How does a small helical protein hold on to a surface that mixes oily side chains with charged and polar ones? This site, on a toxin from Gammaproteobacteria, offers leucines and aromatic rings to cover, but the polar groups beside them need either water or a suitable partner.

Target sequence: MNRRYQLRQHAKDDLEQIWLYSAKQWGKAQANRYLSQLFHCLNQLADDPGLGTNREDLRPGYYSFSILQHRVFYLPNDTGIDVIAIIHQRMDVKSTNI

Starting minibinder, 69 residues: NRLVEEYTLIAYIQIKAAAENAEEMRIVRRYVAAFAEEARRRNLTEEELFELMNGYYRGVQREIERLRQ

Modelled complex:
């Protein structure tokens, strides 16, 4: 019985933007490794969704968790987590943004 | 396989960066599919997946370059 994360399209778009920025700053190899690290952490989060902080202030049932330089927003479900967005940890987030 | 799925997404993101229009995106999708198929067939380490991805990236660049000429 494997718990899994799933990425919404917006989260996939976020990963692309993260990769583009990282590749520009540190090169493709480092950008690839950063994404690999994000995926590793997402797998851990899917196994224990309670690690995050409840974000009812944004939307009912939302949680957030800091991974590396980013904050992941997600909804726990029966099979793990549904990843909504991956936003730089320094950005303000409003319910209209998520 | 979870690892293959994750690296296929990384490959897509990296290889897509070479494309500038819809025609080139069709080439990208073909190469990413080929990467995913090969990665599923082989029992590759992370390092080997990165090397495979780099090979497909170079292939895409060559095909797109020919198309632009």

Every structure and every verdict on binding here comes from computation, not measurement.

## Candidate 1

What happens with E5Q and I13Q in the binder's first helix, plus E46H and F50Y in its third?

Prediction: The candidate ranks far lower than the starting design. Originally, binder Glu5 forms a salt bridge with target Arg4, and Ile13 lies against target Leu15, Glu16 and Trp19. Binder Glu46 hydrogen-bonds to target Ser36, while Phe50 rests on target Asn32 and Arg33. The variant cannot be placed reliably, so its contacts are unknown.

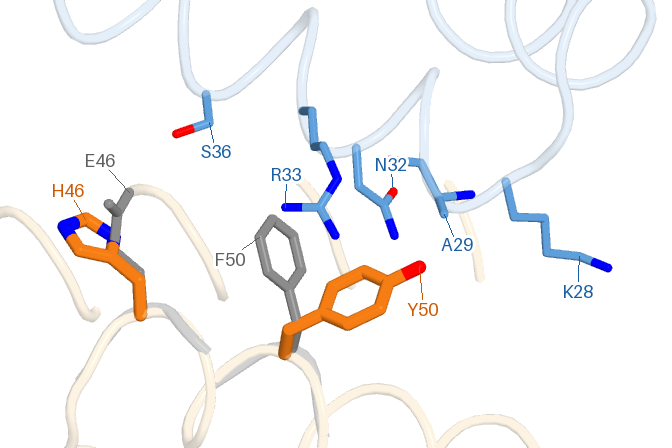
F50Y and E46H overlaid on the earlier pose, with old side chains gray, new ones orange, and target Lys28, Ala29, Asn32, Arg33 and Ser36 blue. The close-ups each come from a single predicted structure, whose polar contacts are dashed; some don't hold up in repeat predictions, and the text doesn't count them.

## Candidate 2

How does the starting design respond to E5D, K16N, E46T and Y57G?

Prediction: Predicted affinity falls sharply, and no dependable pose emerges. Among other changes, the binder gives up Lys16, which pairs with target Glu16, and the Tyr57 ring, which leans on target Lys28. Glycine may also loosen the third helix.

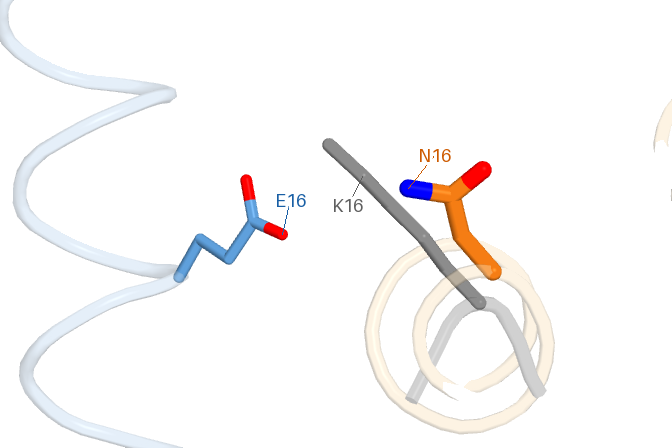
K16N beside target Glu16.

## Candidate 3

What does I13F do on its own?

Prediction: It is predicted to strengthen binding. Binder Phe13 keeps the isoleucine's contacts with target Leu15, Glu16 and Trp19 and also reaches Leu35, suggesting that the larger ring fills this hydrophobic patch more completely. Binder Arg2 stops resting against target Arg4. I13F is carried forward in the best design so far.

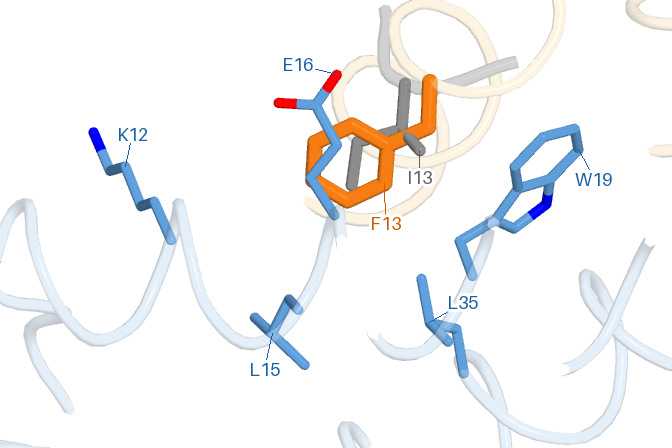
I13F among target Lys12, Leu15, Glu16, Trp19 and Leu35.

## Candidate 4

Where does Y7S, in the first helix, leave the design?

Prediction: It ranks about level with the best design so far and is not kept. Binder Tyr7 hydrogen-bonds to target Ser36, whereas the short serine finds no lasting partner. Contacts of binder Ala17 with target Trp19 and binder Phe50 with target Arg33 also lapse, so none of these appears essential.

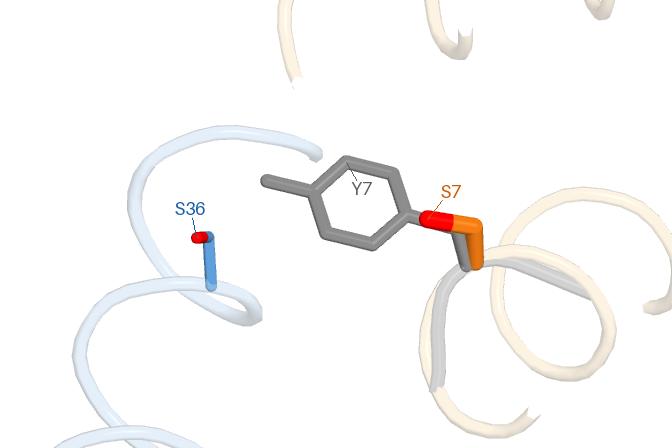
Y7S near target Ser36.

## Candidate 5

What comes of combining Q14A, N43G, N54D and Q61A?

Prediction: Predicted affinity rises, and all four substitutions are kept. Binder Gln14 touches target Trp19 and Lys28 and hydrogen-bonds to Asn32; alanine retains only the Trp19 contact. Binder Ile10 picks up a contact with target Ser36, also seen in the starting design. Binder positions 43, in a loop, and 54 and 61, in the third helix, make no consistent contact before or after. Alanine's preference for helices might help, but the gain cannot be assigned to any one substitution.

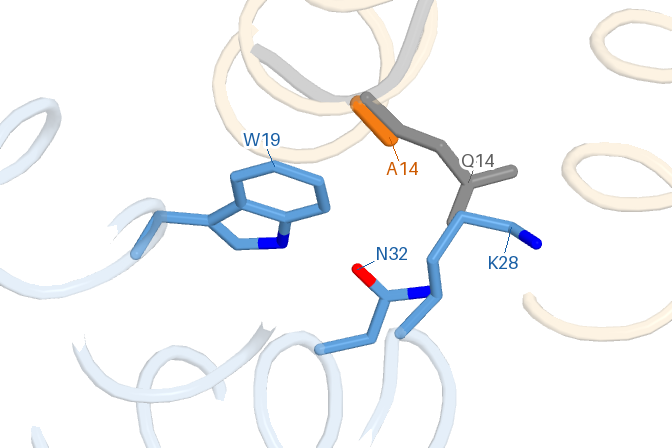
Q14A with target Trp19, Lys28 and Asn32.

## Candidate 6

How do I10V, F13S, F50S and Y57E fare together?

Prediction: They are predicted to weaken binding greatly. In the best design so far, binder Ile10 nestles among target Asn32, Leu35, Ser36 and Phe39, a helical turn from binder Phe13. Shortening it while removing three aromatic rings probably strips away much of the nonpolar contact, although there is no trustworthy pose to confirm this.

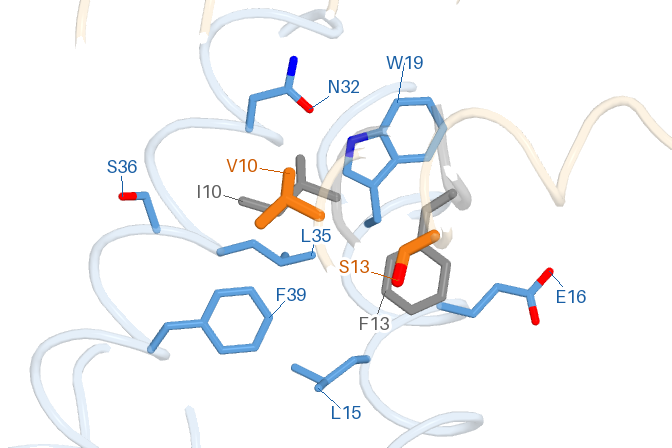
I10V and F13S facing target Leu15, Trp19, Leu35 and Phe39.

## Candidate 7

What is the effect of L9Y with F13R?

Prediction: This pair ranks far lower. Binder Leu9 originally touches target Phe39, and the variant's placement is too uncertain to show what tyrosine does there. Arginine would bring a charge to the hydrophobic patch that binder Phe13 covers, a plausible cost that cannot be separated from the effect of L9Y.

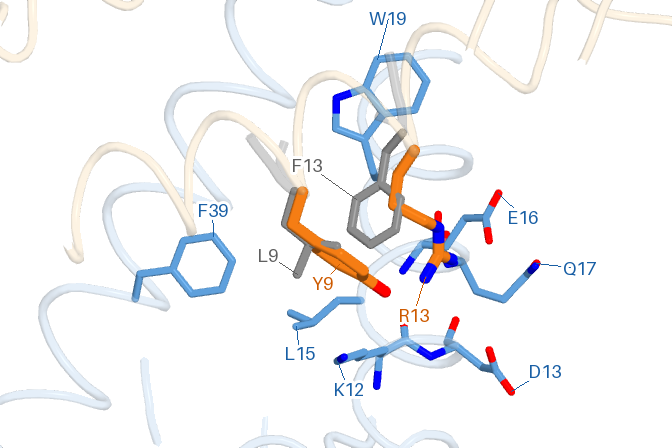
F13R and L9Y overlaid on the earlier pose, near target Lys12, Leu15, Glu16, Trp19 and Phe39.

## Candidate 8

What follows from adding a single hydroxyl through F50Y?

Prediction: Predicted affinity is lower. Like phenylalanine, binder Tyr50 lies against target Asn32, but it loses Arg33 and gains a hydrogen bond to the backbone of target Ala29. That bond may not repay the cost of taking the hydroxyl out of water.

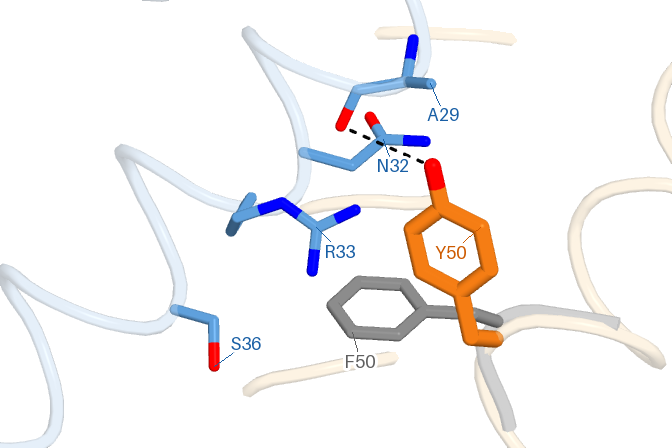
F50Y beside target Ala29, Asn32, Arg33 and Ser36.

## Candidate 9

How does E5D with V60A compare with the best design so far?

Prediction: It ranks higher, and both substitutions are carried forward. Binder Asp5 lacks the salt bridge that glutamate makes with target Arg4, and binder Leu9 loses touch with target Phe39. Position 60, in the third helix, has no regular target partner as valine or alanine. The contacts do not explain the gain.

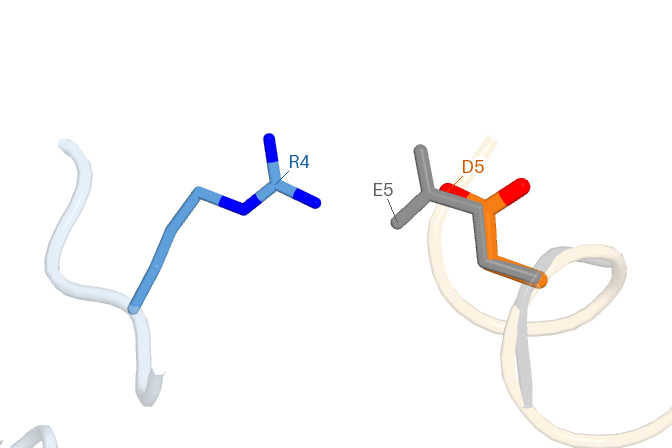
E5D near target Arg4.

## Candidate 10

What do R2D, I10M, F50E and M53T do as a group?

Prediction: Predicted affinity falls steeply. Binder Arg2 hydrogen-bonds to target Asn43 and the Arg3 backbone, while aspartate only grazes target Arg4. Binder Met10 keeps target Asn32, Leu35 and Phe39 but misses Ser36. In the third helix, Glu50 merely brushes target Ala29, and Thr53 loses methionine's contact with target Asn32.

Packing also lapses between binder Glu6 and target Tyr5, and between binder Ala17 and target Trp19. New hydrogen bonds from binder Asn1 to target Tyr5 and Asn43 apparently cannot offset these scattered losses.

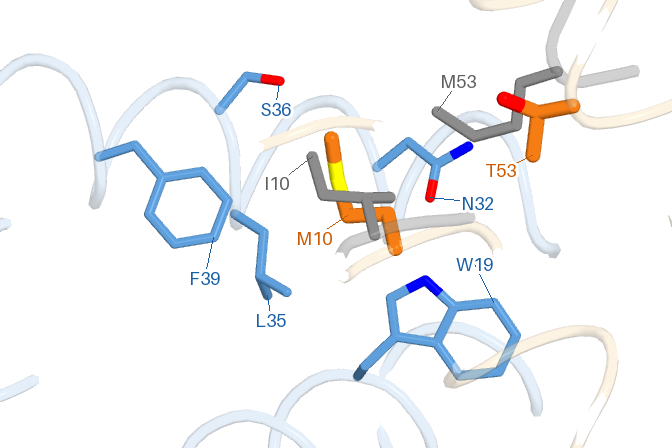
I10M and M53T with target Trp19, Asn32, Leu35, Ser36 and Phe39.

## Candidate 11

What happens when K16D reverses a charge in the first helix?

Prediction: The substitution is predicted to weaken binding greatly. Binder Lys16 lies along target Glu16 and forms a salt bridge with it, whereas aspartate sets one negative charge near another. Binder Met53 also loses target Asn32. Trading attraction for repulsion is the likely cause.

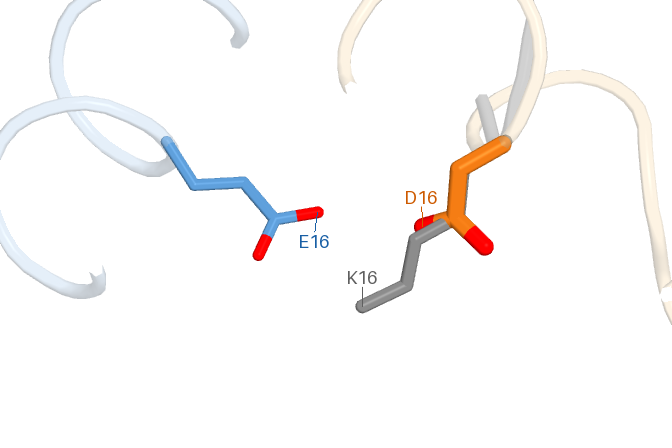
K16D beside target Glu16.

## Candidate 12

Where does F13R rank when paired with Y57S?

Prediction: It ranks far lower, with no reliable bound arrangement. The binder loses both the ring covering target Leu15, Trp19 and Leu35 and the ring against target Lys28. Every candidate with a polar or charged residue at binder position 13 fares badly, which suggests a need for a hydrophobic one, though each carries other substitutions too.

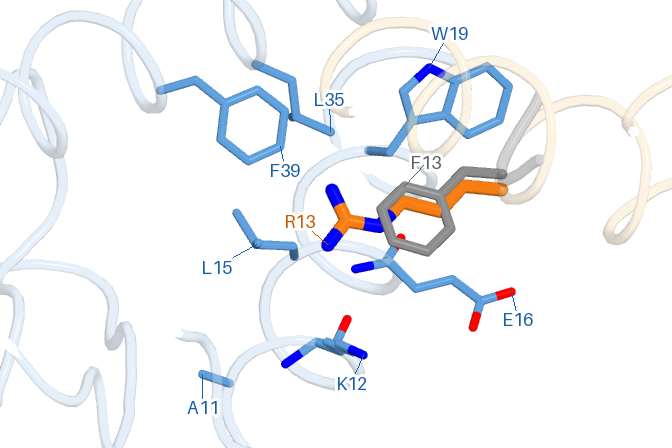
F13R overlaid on the earlier pose, among target Leu15, Glu16, Trp19 and Leu35.

## Candidate 13

What results from introducing two glutamines, R2Q and A14Q?

Prediction: Predicted affinity is essentially unchanged, and neither is kept. Binder Gln2 exchanges arginine's hydrogen bonds to target Arg3 and Asn43 for one to Arg4, touches target Tyr5, and removes a close pairing of positive charges. Binder Gln14 regains target Lys28 and Asn32 alongside Trp19. Either both positions are tolerant or the effects cancel.

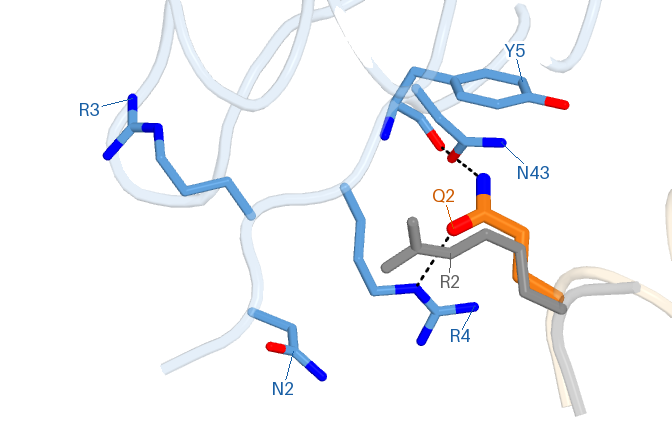
R2Q near target Asn2, Arg3, Arg4, Tyr5 and Asn43.

## Candidate 14

How does the smaller side chain of F50V perform?

Prediction: It ranks about the same, so phenylalanine stays. Binder Val50 makes no persistent target contact, giving up Asn32 and Arg33. The ring's contacts therefore seem dispensable, and the F50Y penalty more probably comes from the added hydroxyl than from losing target Arg33.

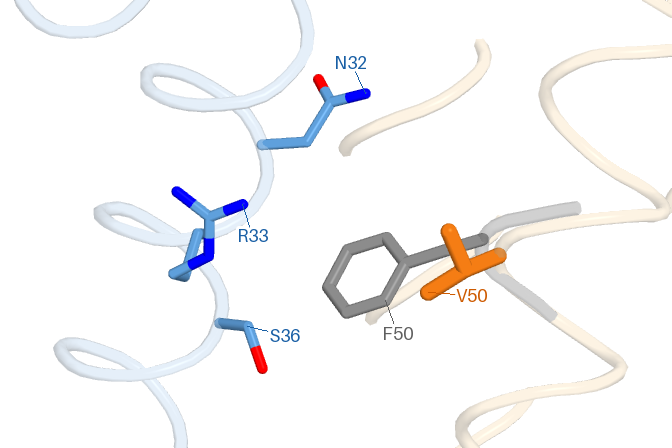
F50V with target Asn32, Arg33 and Ser36.

## Candidate 15

What about R2H, D5N, E6R and A17L, all in the first helix?

Prediction: Predicted affinity is much lower, and the binder's position is unresolved. Binder Glu6 normally hydrogen-bonds to target Tyr5 and Asn43 and rests against Tyr5 and Phe39, an arrangement that arginine is unlikely to reproduce. Leucine at binder position 17 might crowd target Trp19, and histidine might not maintain the hydrogen bonds of binder Arg2. Binder Asp5 has no stable contact to lose.

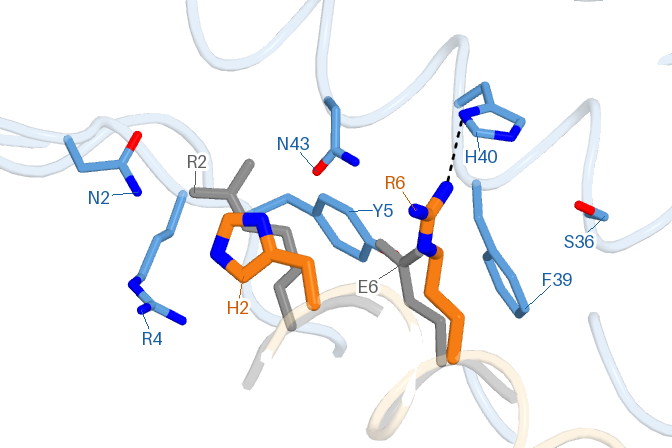
E6R and R2H near target Arg4, Tyr5, Phe39 and Asn43.

## Candidate 16

How does the design respond to E6H, K16Y, F50Q and Y57Q?

Prediction: It ranks far below the best design so far. The substitutions replace the carboxylate that bonds to target Tyr5 and Asn43, the positive charge facing target Glu16, and the third-helix rings at target Lys28, Asn32 and Arg33. No convincing pose emerges, and their separate costs are unknown.

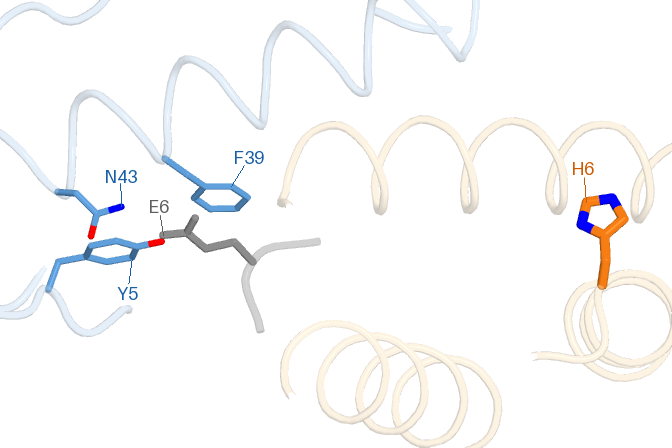
E6H overlaid on the earlier pose, beside target Tyr5, Phe39 and Asn43.

## Candidate 17

What do the two amides of E6Q and I10N bring?

Prediction: Together they are predicted to weaken binding severely, leaving no credible pose. Glutamine keeps the shape of binder Glu6 but drops its charge, perhaps impairing the hydrogen bonds to target Tyr5 and Asn43. Asparagine puts a polar group where binder Ile10 meets target Leu35 and Phe39. Either or both could be responsible.

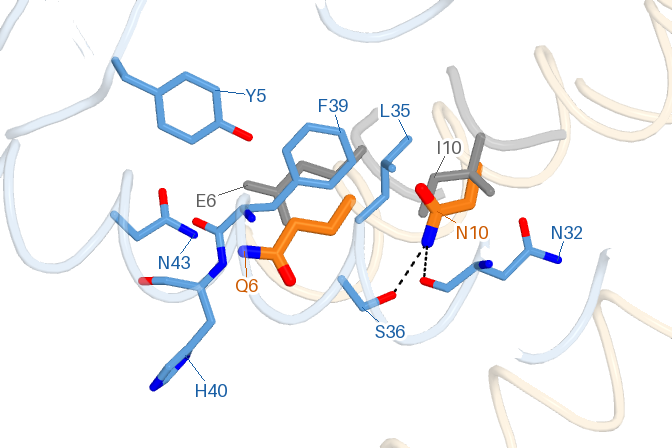
I10N and E6Q facing target Tyr5, Leu35, Ser36, Phe39 and Asn43.

## The resulting design

Candidate 9 is the best overall. It carries E5D, I13F, Q14A, N43G, N54D, V60A and Q61A, ranks far higher than the starting design, and has a confidently modelled interface.

Final sequence: NRLVDEYTLIAYFAIKAAAENAEEMRIVRRYVAAFAEEARRRGLTEEELFELMDGYYRGAAREIERLRQ

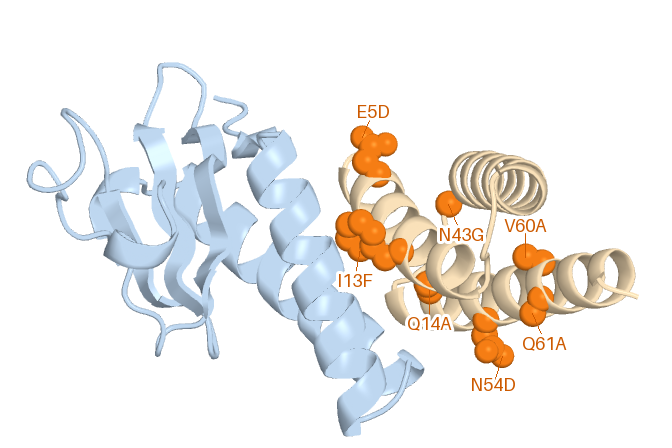
The whole final complex, with the target pale blue, the binder pale orange, and side chains that differ from the start as orange spheres.

## What does this target want from a binder?

The predictions favor a first helix with a hydrophobic center and matched polar groups on either side. Single substitutions give the clearest evidence: phenylalanine outranks isoleucine at binder position 13, against target Leu15, Trp19 and Leu35, and lysine far outranks aspartate at position 16, opposite target Glu16. Combined substitutions suggest keeping binder Ile10 against target Leu35 and Phe39, and binder Glu6 bonded to target Tyr5 and Asn43. Alanines at binder positions 14 and 17 suffice beside target Trp19.

The third helix adds Met53 against target Asn32 and Tyr57 against target Lys28, though neither is tested alone. Binder position 7 tolerates serine, and position 50 tolerates valine. The predictions disfavor a negative charge at binder position 16, tyrosine at 50 and, less certainly, polar or charged side chains at 10 and 13.